The site on S100-B poses a problem of mixed chemistry: a binder has to cover aliphatic and aromatic side chains spread across helices while accommodating the charged groups and exposed backbone around them. Every structure and every effect on binding described here is computed, and none is measured.

The target sequence is: MSELEKAMIAIIEAFHQYSGKEGDKHKLKKSELKELINNELSHFLGEIKDQETVDKVMEALDCDGDAECDFQEFVAFIAMVTAACHEFFEQE

The starting design, a 69-residue minibinder, is: SMQRLFNFFERHVLRSLSMPPKTAKLNIIITLLIFENIIDNMPEESEKDKEKMKKRAKRLADRVMKEVQ

Computed backbone of the complex, before any changes:
């Protein structure tokens, strides 16, 4: 398995680890998304402490309007974080 | 330098103007979070200068957010 494939599996495993703690095991609630960001993405995004920021992130990625994040929405979120980080890392 | 980082922030946020509204909003929020985190962790910049730069970034983000709605 290539390093790229390993990274993709890690994305899948991170989603599974945090989804389904409350209700639908195939979707992330706001609290689960906040926990995932703070535990797994803090070097990139910093620690999110305020509810308003979590609400804004969830609203922006929630295509269905159910206030939960499915896997496809999560992958899009990861892609956008990666693209933004690439921009900042490349100028260094 | 913080100014060079701001120039990259500005360019990336302005790309939101060519995106669908929901995608644009997410791009603005994520880019601002990343920029603020980088600024906060710069070792040789004063806290006053960091806060000034973060306010500048937030003003630009807010302006672009209004345009993509």
């Amino acid at each position: 398995m290539s390093e790229l494939e390993k990274a993709m599996i890690a994305i899948i495993e991170a989603f599974h680890q945090y989804s389904g703690k409350e209700g639908d095991k195939h979707k992330l609630k706001k609290s689960e998304l906040k926990e995932l960001i703070n535990n797994e993405l803090s070097h990139f995004l910093g620690e999110i402490k305020d509810q308003e920021t979590v609400d804004k992130v969830m609203e922006a990625l929630d295509c269905d309007g159910d206030a939960e994040c499915d896997f496809q929405e999560f992958v899009a979120f990861i892609a956008m974080v990666t693209a933004a980080c690439h921009e900042f890392f490349e100028q260094e | 330098s913080m100014q060079r980082l701001f120039n990259f922030f500005e360019r990336h946020v302005l790309r939101s103007l060519s995106m669908p509204p929901k995608t644009a909003k997410l791009n603005i929020i994520i880019t601002l979070l990343i920029f603020e985190n980088i600024i906060d962790n710069m070792p040789e910049e004063s806290e006053k200068d960091k806060e000034k730069m973060k306010k500048r970034a937030k003003r630009l983000a807010d302006r672009v957010m209004k345009e993509v709605q």

Binder helix 2 runs along the site, from around target A60 and M80 to L45 and F88, while helix 1 lies beside target A84, E87 and F88. Each trial edits the binder and is compared with the baseline, the best design so far, which is initially the starting design.

Trial 1 combines F8→Y and K22→R. Binder F8, in helix 1, rests against target F88 and Q91, and K22, in helix 2, hydrogen bonds to the backbone of target D62. Predicted affinity is essentially unchanged, and neither edit is kept. Y8 retains the contact with target F88, while R22 bonds to the backbone of target A60 and L61 and touches C63, apparently trading one backbone interaction for another.

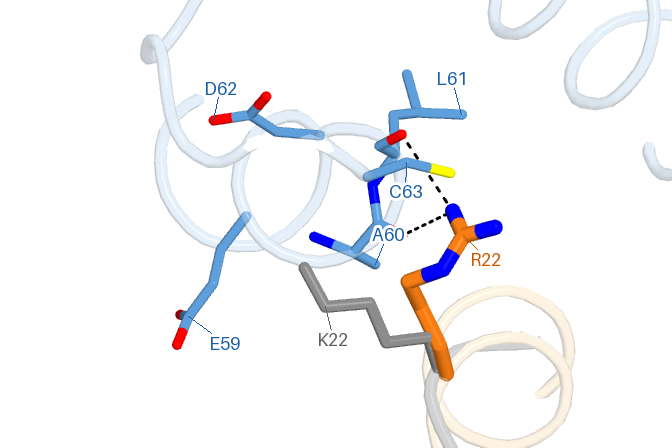
Binder K22→R near target A60, L61, D62 and C63, with the old side chain in gray, the new one in orange and target residues in blue. Only one of the repeated predictions is pictured each time, with dashes for its possible hydrogen bonds; a bond that most other predictions lack is treated as absent in the text.

Trial 2 makes R56→K in binder helix 3, where the arginine has no persistent contact with the target. The edit leaves predicted binding about where it was and is not adopted. The lysine also stays off the target, so a swap that preserves charge here probably has little to act on.

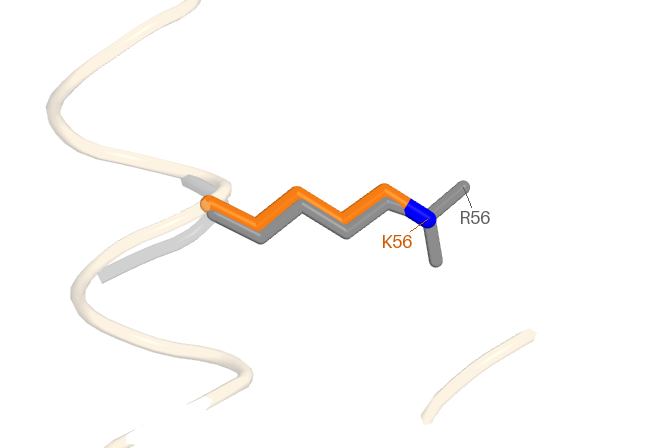
Binder R56→K, with no target residue near enough to be drawn.

Trial 3 tests I30→M in the middle of helix 2, where the isoleucine sits against target F77, M80 and V81. Predicted affinity falls, so I30 stays. The methionine keeps target F77 and V81 and reaches L45 and V57, but leaves M80. A compact, branched side chain may fill this hydrophobic patch better than a flexible one with longer reach.

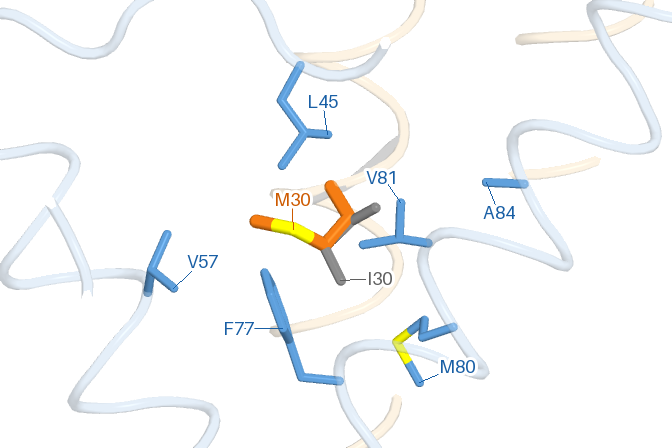
Binder I30→M among target L45, V57, F77, M80 and V81.

Trial 4 pairs F9→V with L26→F. Binder F9 touches target F88, and L26 lies among target A60, L61, F77 and M80. The pair is predicted to weaken binding and is dropped. Both new residues keep the old partners, but binder I30 loses target M80 and binder H12 loses target A84, while helix 1 gains contacts with target E87 and F88. The larger ring at 26 may displace its neighbours, or valine may cover target F88 less well.

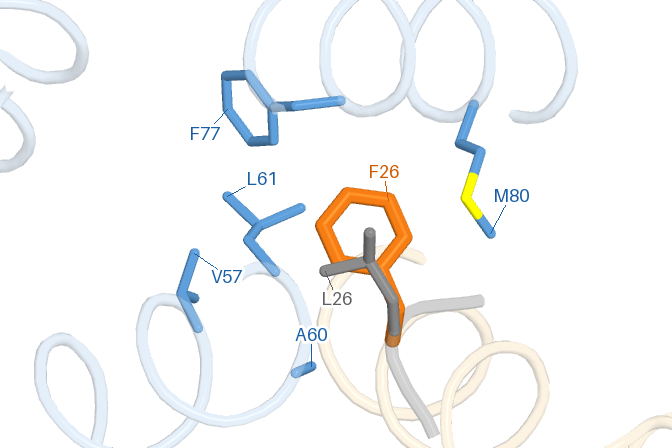
Binder L26→F beside target A60, L61, F77 and M80.

Trial 5 makes L5→A and H12→Q in helix 1. Binder L5 only grazes target F88 and E92, and H12 leans on target A84. Predicted affinity holds level, and the baseline stands. A5 still brushes target F88, and both Q12 and binder F8 now touch target E87, which suggests some tolerance along this edge.

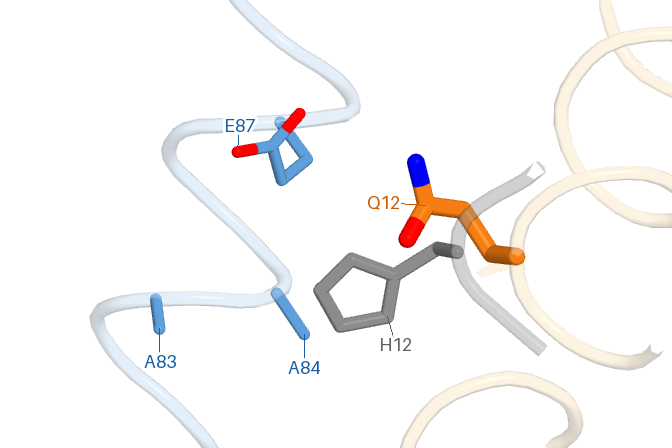
Binder H12→Q near target A83, A84 and E87.

Trial 6 introduces N37→L in helix 2. The asparagine hydrogen bonds to the backbone of target H43 and F44 and lies against L45 and G46. Binding is predicted to weaken, and N37 is retained. Leucine touches target H43, F44 and G46, but its side chain cannot form hydrogen bonds. The likely cost is covering polar backbone without offering it a partner.

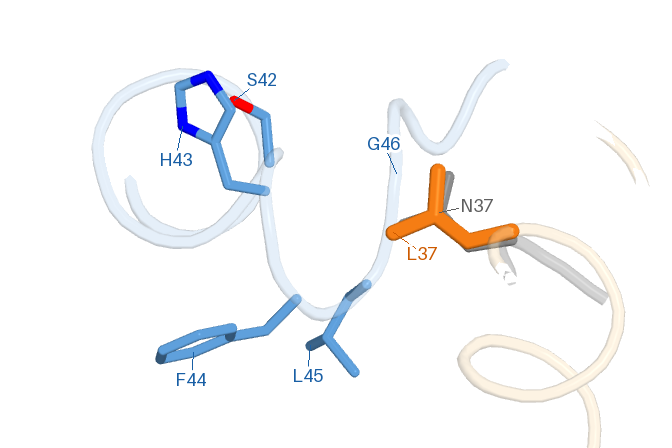
Binder N37→L beside target H43, F44, L45 and G46.

Trial 7 applies R15→Y to a helix 1 arginine that forms a salt bridge with target E87. There is no appreciable change in predicted affinity, and the edit is set aside. Tyrosine finds no lasting partner, and binder H12 loses target A84. The salt bridge seems to contribute little, as is common for ion pairs exposed to water.

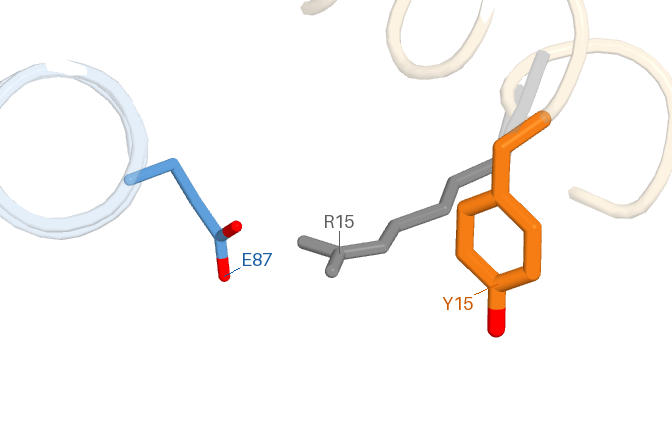
Binder R15→Y near target E87.

Trial 8 combines F8→W and L33→F. Binder F8 contacts target F88 and Q91, while L33, in helix 2, contacts target T53. Predicted affinity falls sharply, and both edits are discarded. The complex cannot be modelled reliably, so no contacts are available to explain the loss. Both side chains grow, which makes crowding plausible at either position.

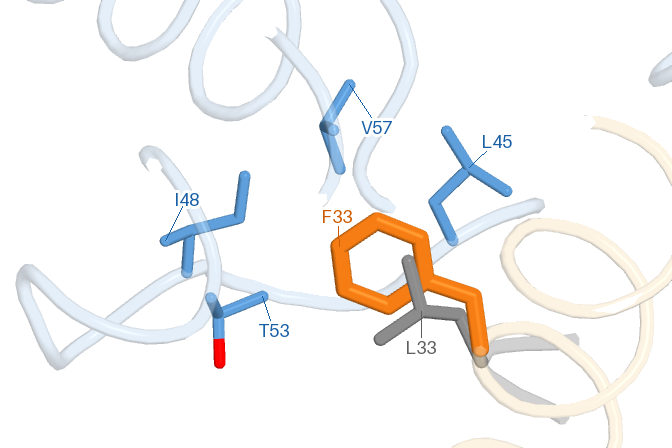
Binder L33→F with target L45, I48, T53 and V57.

Trial 9 makes H12→E and I34→P. Binder H12 touches target A84, and I34, in helix 2, nestles among target L45, A84, C85 and F88. Together the edits lower predicted affinity, and the baseline stays. E12 has no stable contact, and P34 keeps only target L45 and F88. Binder N37 also loses its bond to target F44, and binder R15 its salt bridge. Proline may distort the helix, and glutamate may be repelled by target E87, but the two effects cannot be separated.

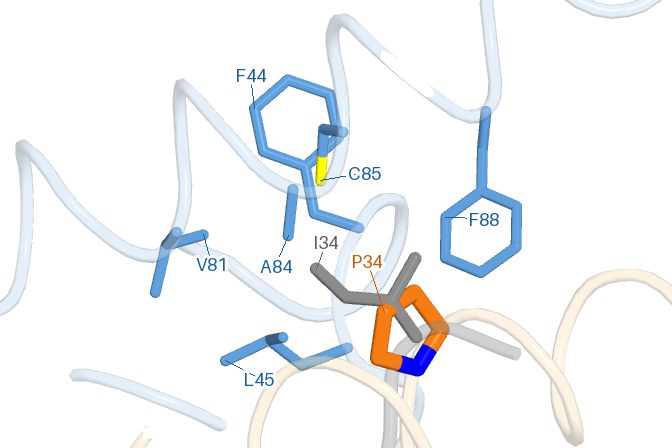
Binder I34→P among target L45, A84, C85 and F88.

Trial 10 tests F8→I alone, replacing the ring that rests on target F88 and Q91. Predicted affinity rises substantially, and this design becomes the baseline. I8 lies against target E87 and F88. A smaller, branched hydrocarbon may let helix 1 settle more comfortably beside the target's ring, although the modest change in contacts does not explain the size of the gain.

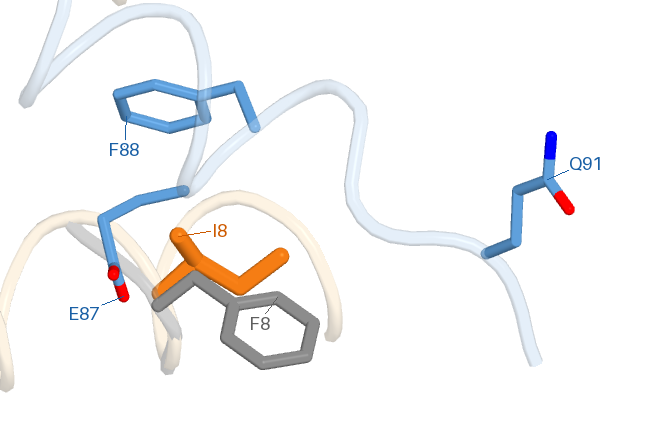
Binder F8→I beside target E87, F88 and Q91.

Trial 11 pairs K22→R with N27→Y in helix 2. Binder K22 bonds to the backbone of target D62, and N27 rests on target M80. The pair is predicted to weaken binding and is not carried forward. R22 bonds to the backbone of target E59 and D62, whereas Y27 only skims target M80 and A84. Binder H12 and R15 lose their contacts with target A84 and E87, respectively. Since K22→R was tolerated in trial 1, a poorly fitting tyrosine is the likelier cause, though that earlier design differs at position 8.

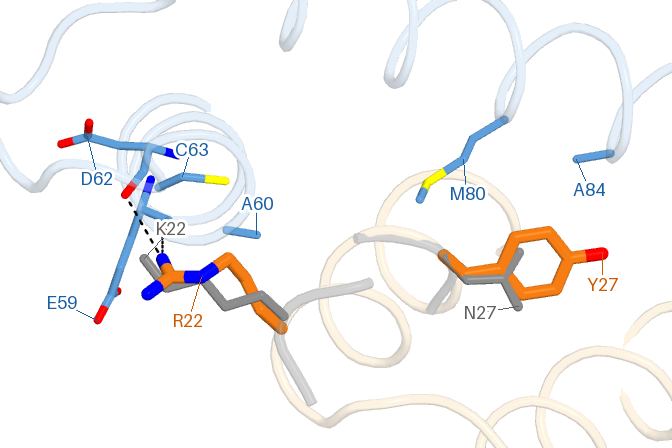
Binder K22→R and N27→Y with target E59, D62, M80 and A84.

Trial 12 makes L5→P and T31→F. Binder L5 has only a glancing contact with target F88, while T31, in helix 2, sits against that same ring. Binding is predicted to strengthen, and both edits join I8 in the baseline. P5 now rests on target F88, and F31 spans target A84, E87 and F88. Binder H12 trades target A84 for a hydrogen bond to E87, and binder I29 gains target V57. Fuller burial around target F88 plausibly drives the gain, which comes even though binder R11 and R15 lose their salt bridges to target E87. This trial alone cannot assign credit to either edit.

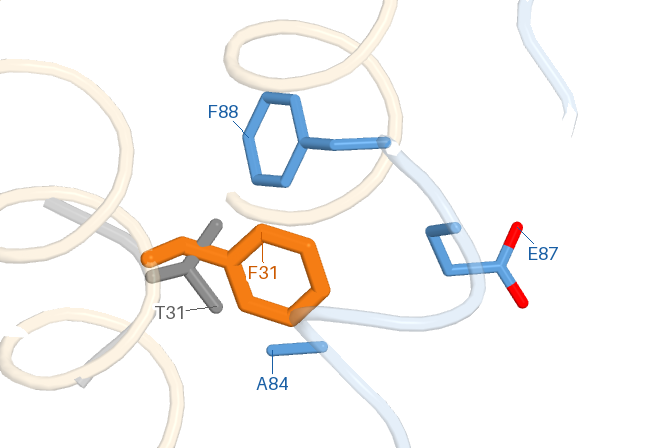
Binder T31→F beside target A84, E87 and F88.

Trial 13 combines I8→H and L26→Y. In the current baseline, I8 touches target E87, F88 and Q91, and L26 touches target A60, L61 and M80. A large fall in predicted affinity follows, and the edits are dropped. H8 keeps only target F88, while Y26 adds target F77, including a backbone hydrogen bond. Binder P5, K22 and N27 lose their contacts with target F88, D62 and M80, respectively. Polarity at 8, bulk at 26, or both may unseat the binder by more than a new hydrogen bond can repay.

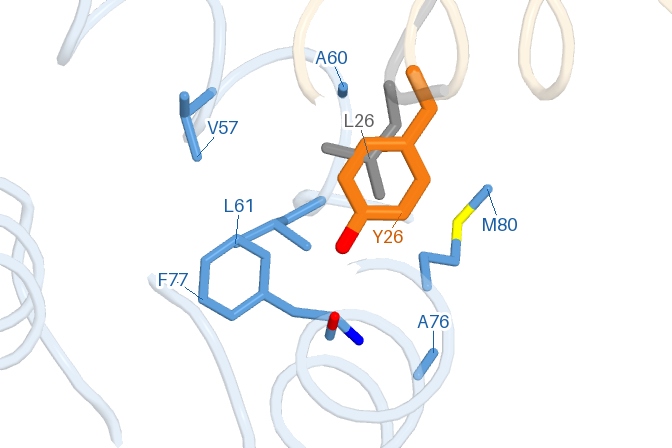
Binder L26→Y among target A60, L61, F77 and M80.

Trial 14 introduces I8→Q and F31→I. Both old residues contact target E87 and F88, with I8 also reaching target Q91 and F31 target A84. The edits are predicted to weaken binding greatly, leaving the baseline in place. Each new residue touches only target F88, and binder P5 slips off that ring. Thinner hydrophobic cover is the probable cause, and the return of the salt bridge from binder R15 to target E87 does not make up for it.

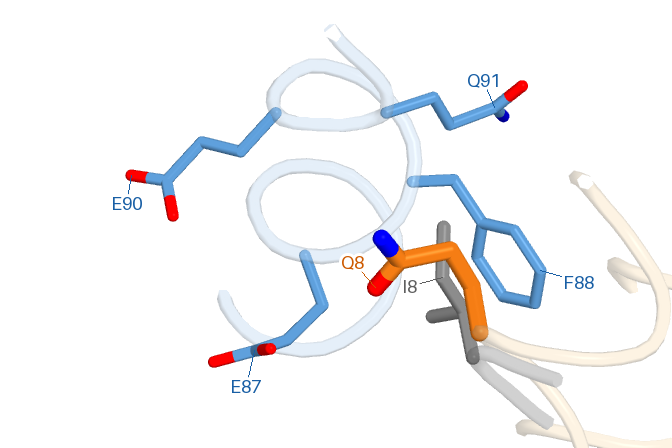
Binder I8→Q near target E87, F88, E90 and Q91.

Trial 15 tests F31→P alone, at the residue lying across target A84, E87 and F88. Predicted affinity falls, so F31 is kept. Proline touches only target F88. Binder P5 loses that ring, H12 moves from target E87 back to A84, and R15 regains its salt bridge. The result supports a role for the phenyl ring, although proline could also strain helix 2.

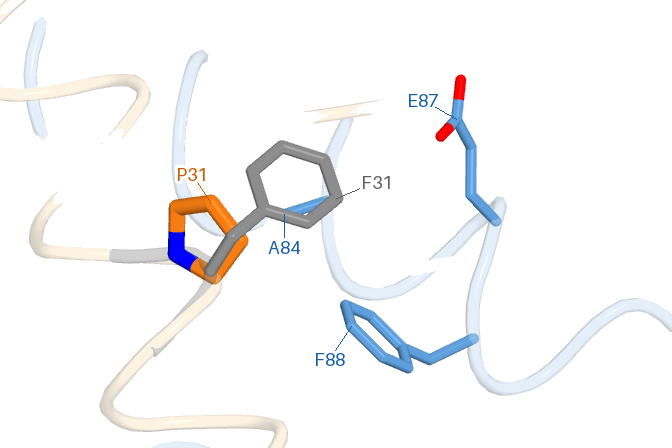
Binder F31→P beside target A84, E87 and F88.

Trial 16 makes I38→M late in helix 2, where the isoleucine contacts target F88. Predicted binding is much the same, and the baseline keeps I38. Methionine maintains the contact, though binder P5 loses target F88 and binder I34 loses target C85. Either hydrophobic side chain appears adequate here, unlike at position 30.

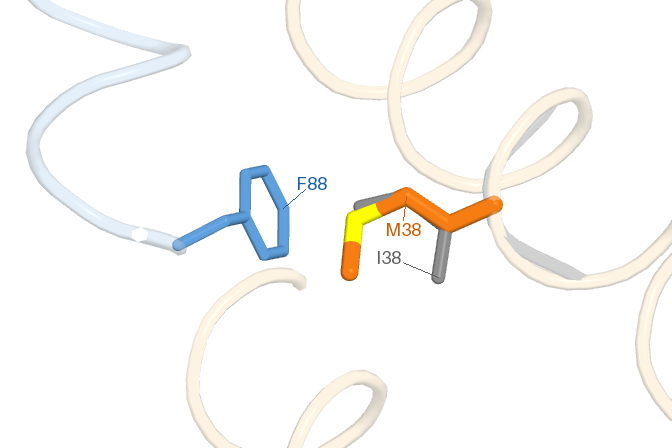
Binder I38→M next to target F88.

Trial 17 pairs H12→K with F31→M. Binder H12 touches and hydrogen bonds to target E87, and F31 covers target A84, E87 and F88. The combination is predicted to weaken binding and is not adopted. K12 and binder R11 both form salt bridges with target E87, while M31 retains only target A84 and F88, and binder I34 loses target C85. The added ion pairs seem unable to replace what the phenyl ring, the histidine or both provide.

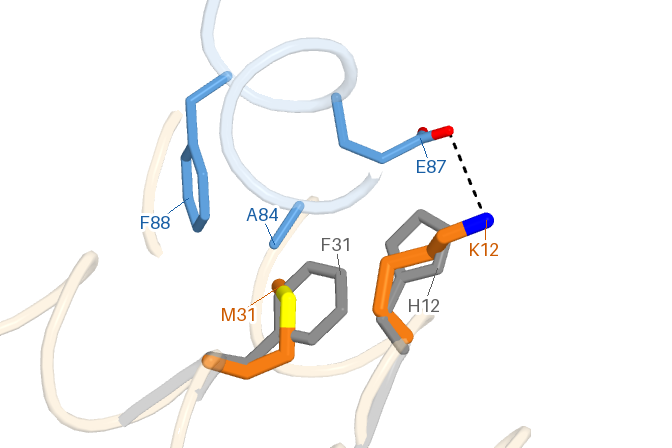
Binder F31→M and H12→K with target A84, E87 and F88.

The best design overall comes from trial 12 and carries L5→P, F8→I and T31→F. Its predicted affinity is far above that of the starting design, and its interface is modelled with confidence.

Its sequence is: SMQRPFNIFERHVLRSLSMPPKTAKLNIIIFLLIFENIIDNMPEESEKDKEKMKKRAKRLADRVMKEVQ

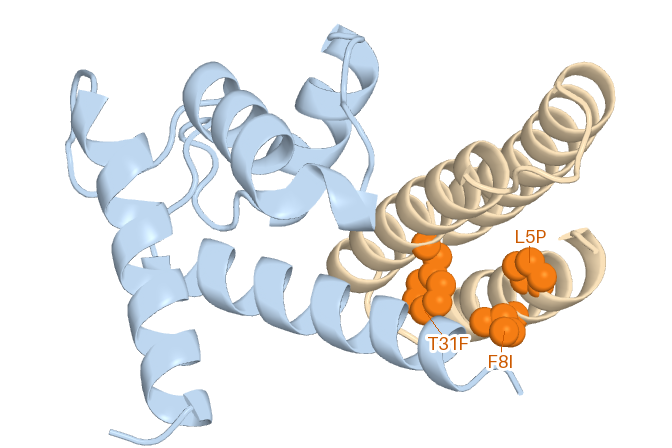
The whole final complex, with the target in pale blue, the binder in pale orange and the side chains that differ from the start as orange spheres.

The predictions favor a binder that surrounds target F88 with well-fitted hydrophobic side chains, supplied here by binder P5, I8, F31, I34, F35 and I38. Isoleucine at 8 has the clearest support, and phenylalanine at 31 is next, since every design that replaces it loses predicted affinity. The contribution of proline at 5 is never isolated, and position 38 accepts methionine as well as isoleucine. Along the rest of helix 2, the favored residues are aliphatic: leucine at 26 against target A60, L61 and M80, isoleucine at 30 against target F77, M80 and V81, and isoleucine at 34 between target L45 and F88. Position 37 is better served by asparagine, which can hydrogen bond to the backbone of target H43 and F44, than by leucine.

The predictions argue against methionine at 30 and proline within helix 2. With less certainty, because the edits come in pairs, they also disfavor histidine, glutamine or tryptophan at 8 and aromatic rings at 26, 27 and 33. Salt bridges to target E87 appear dispensable, and the predictions give no reason to sacrifice hydrophobic fit to obtain them.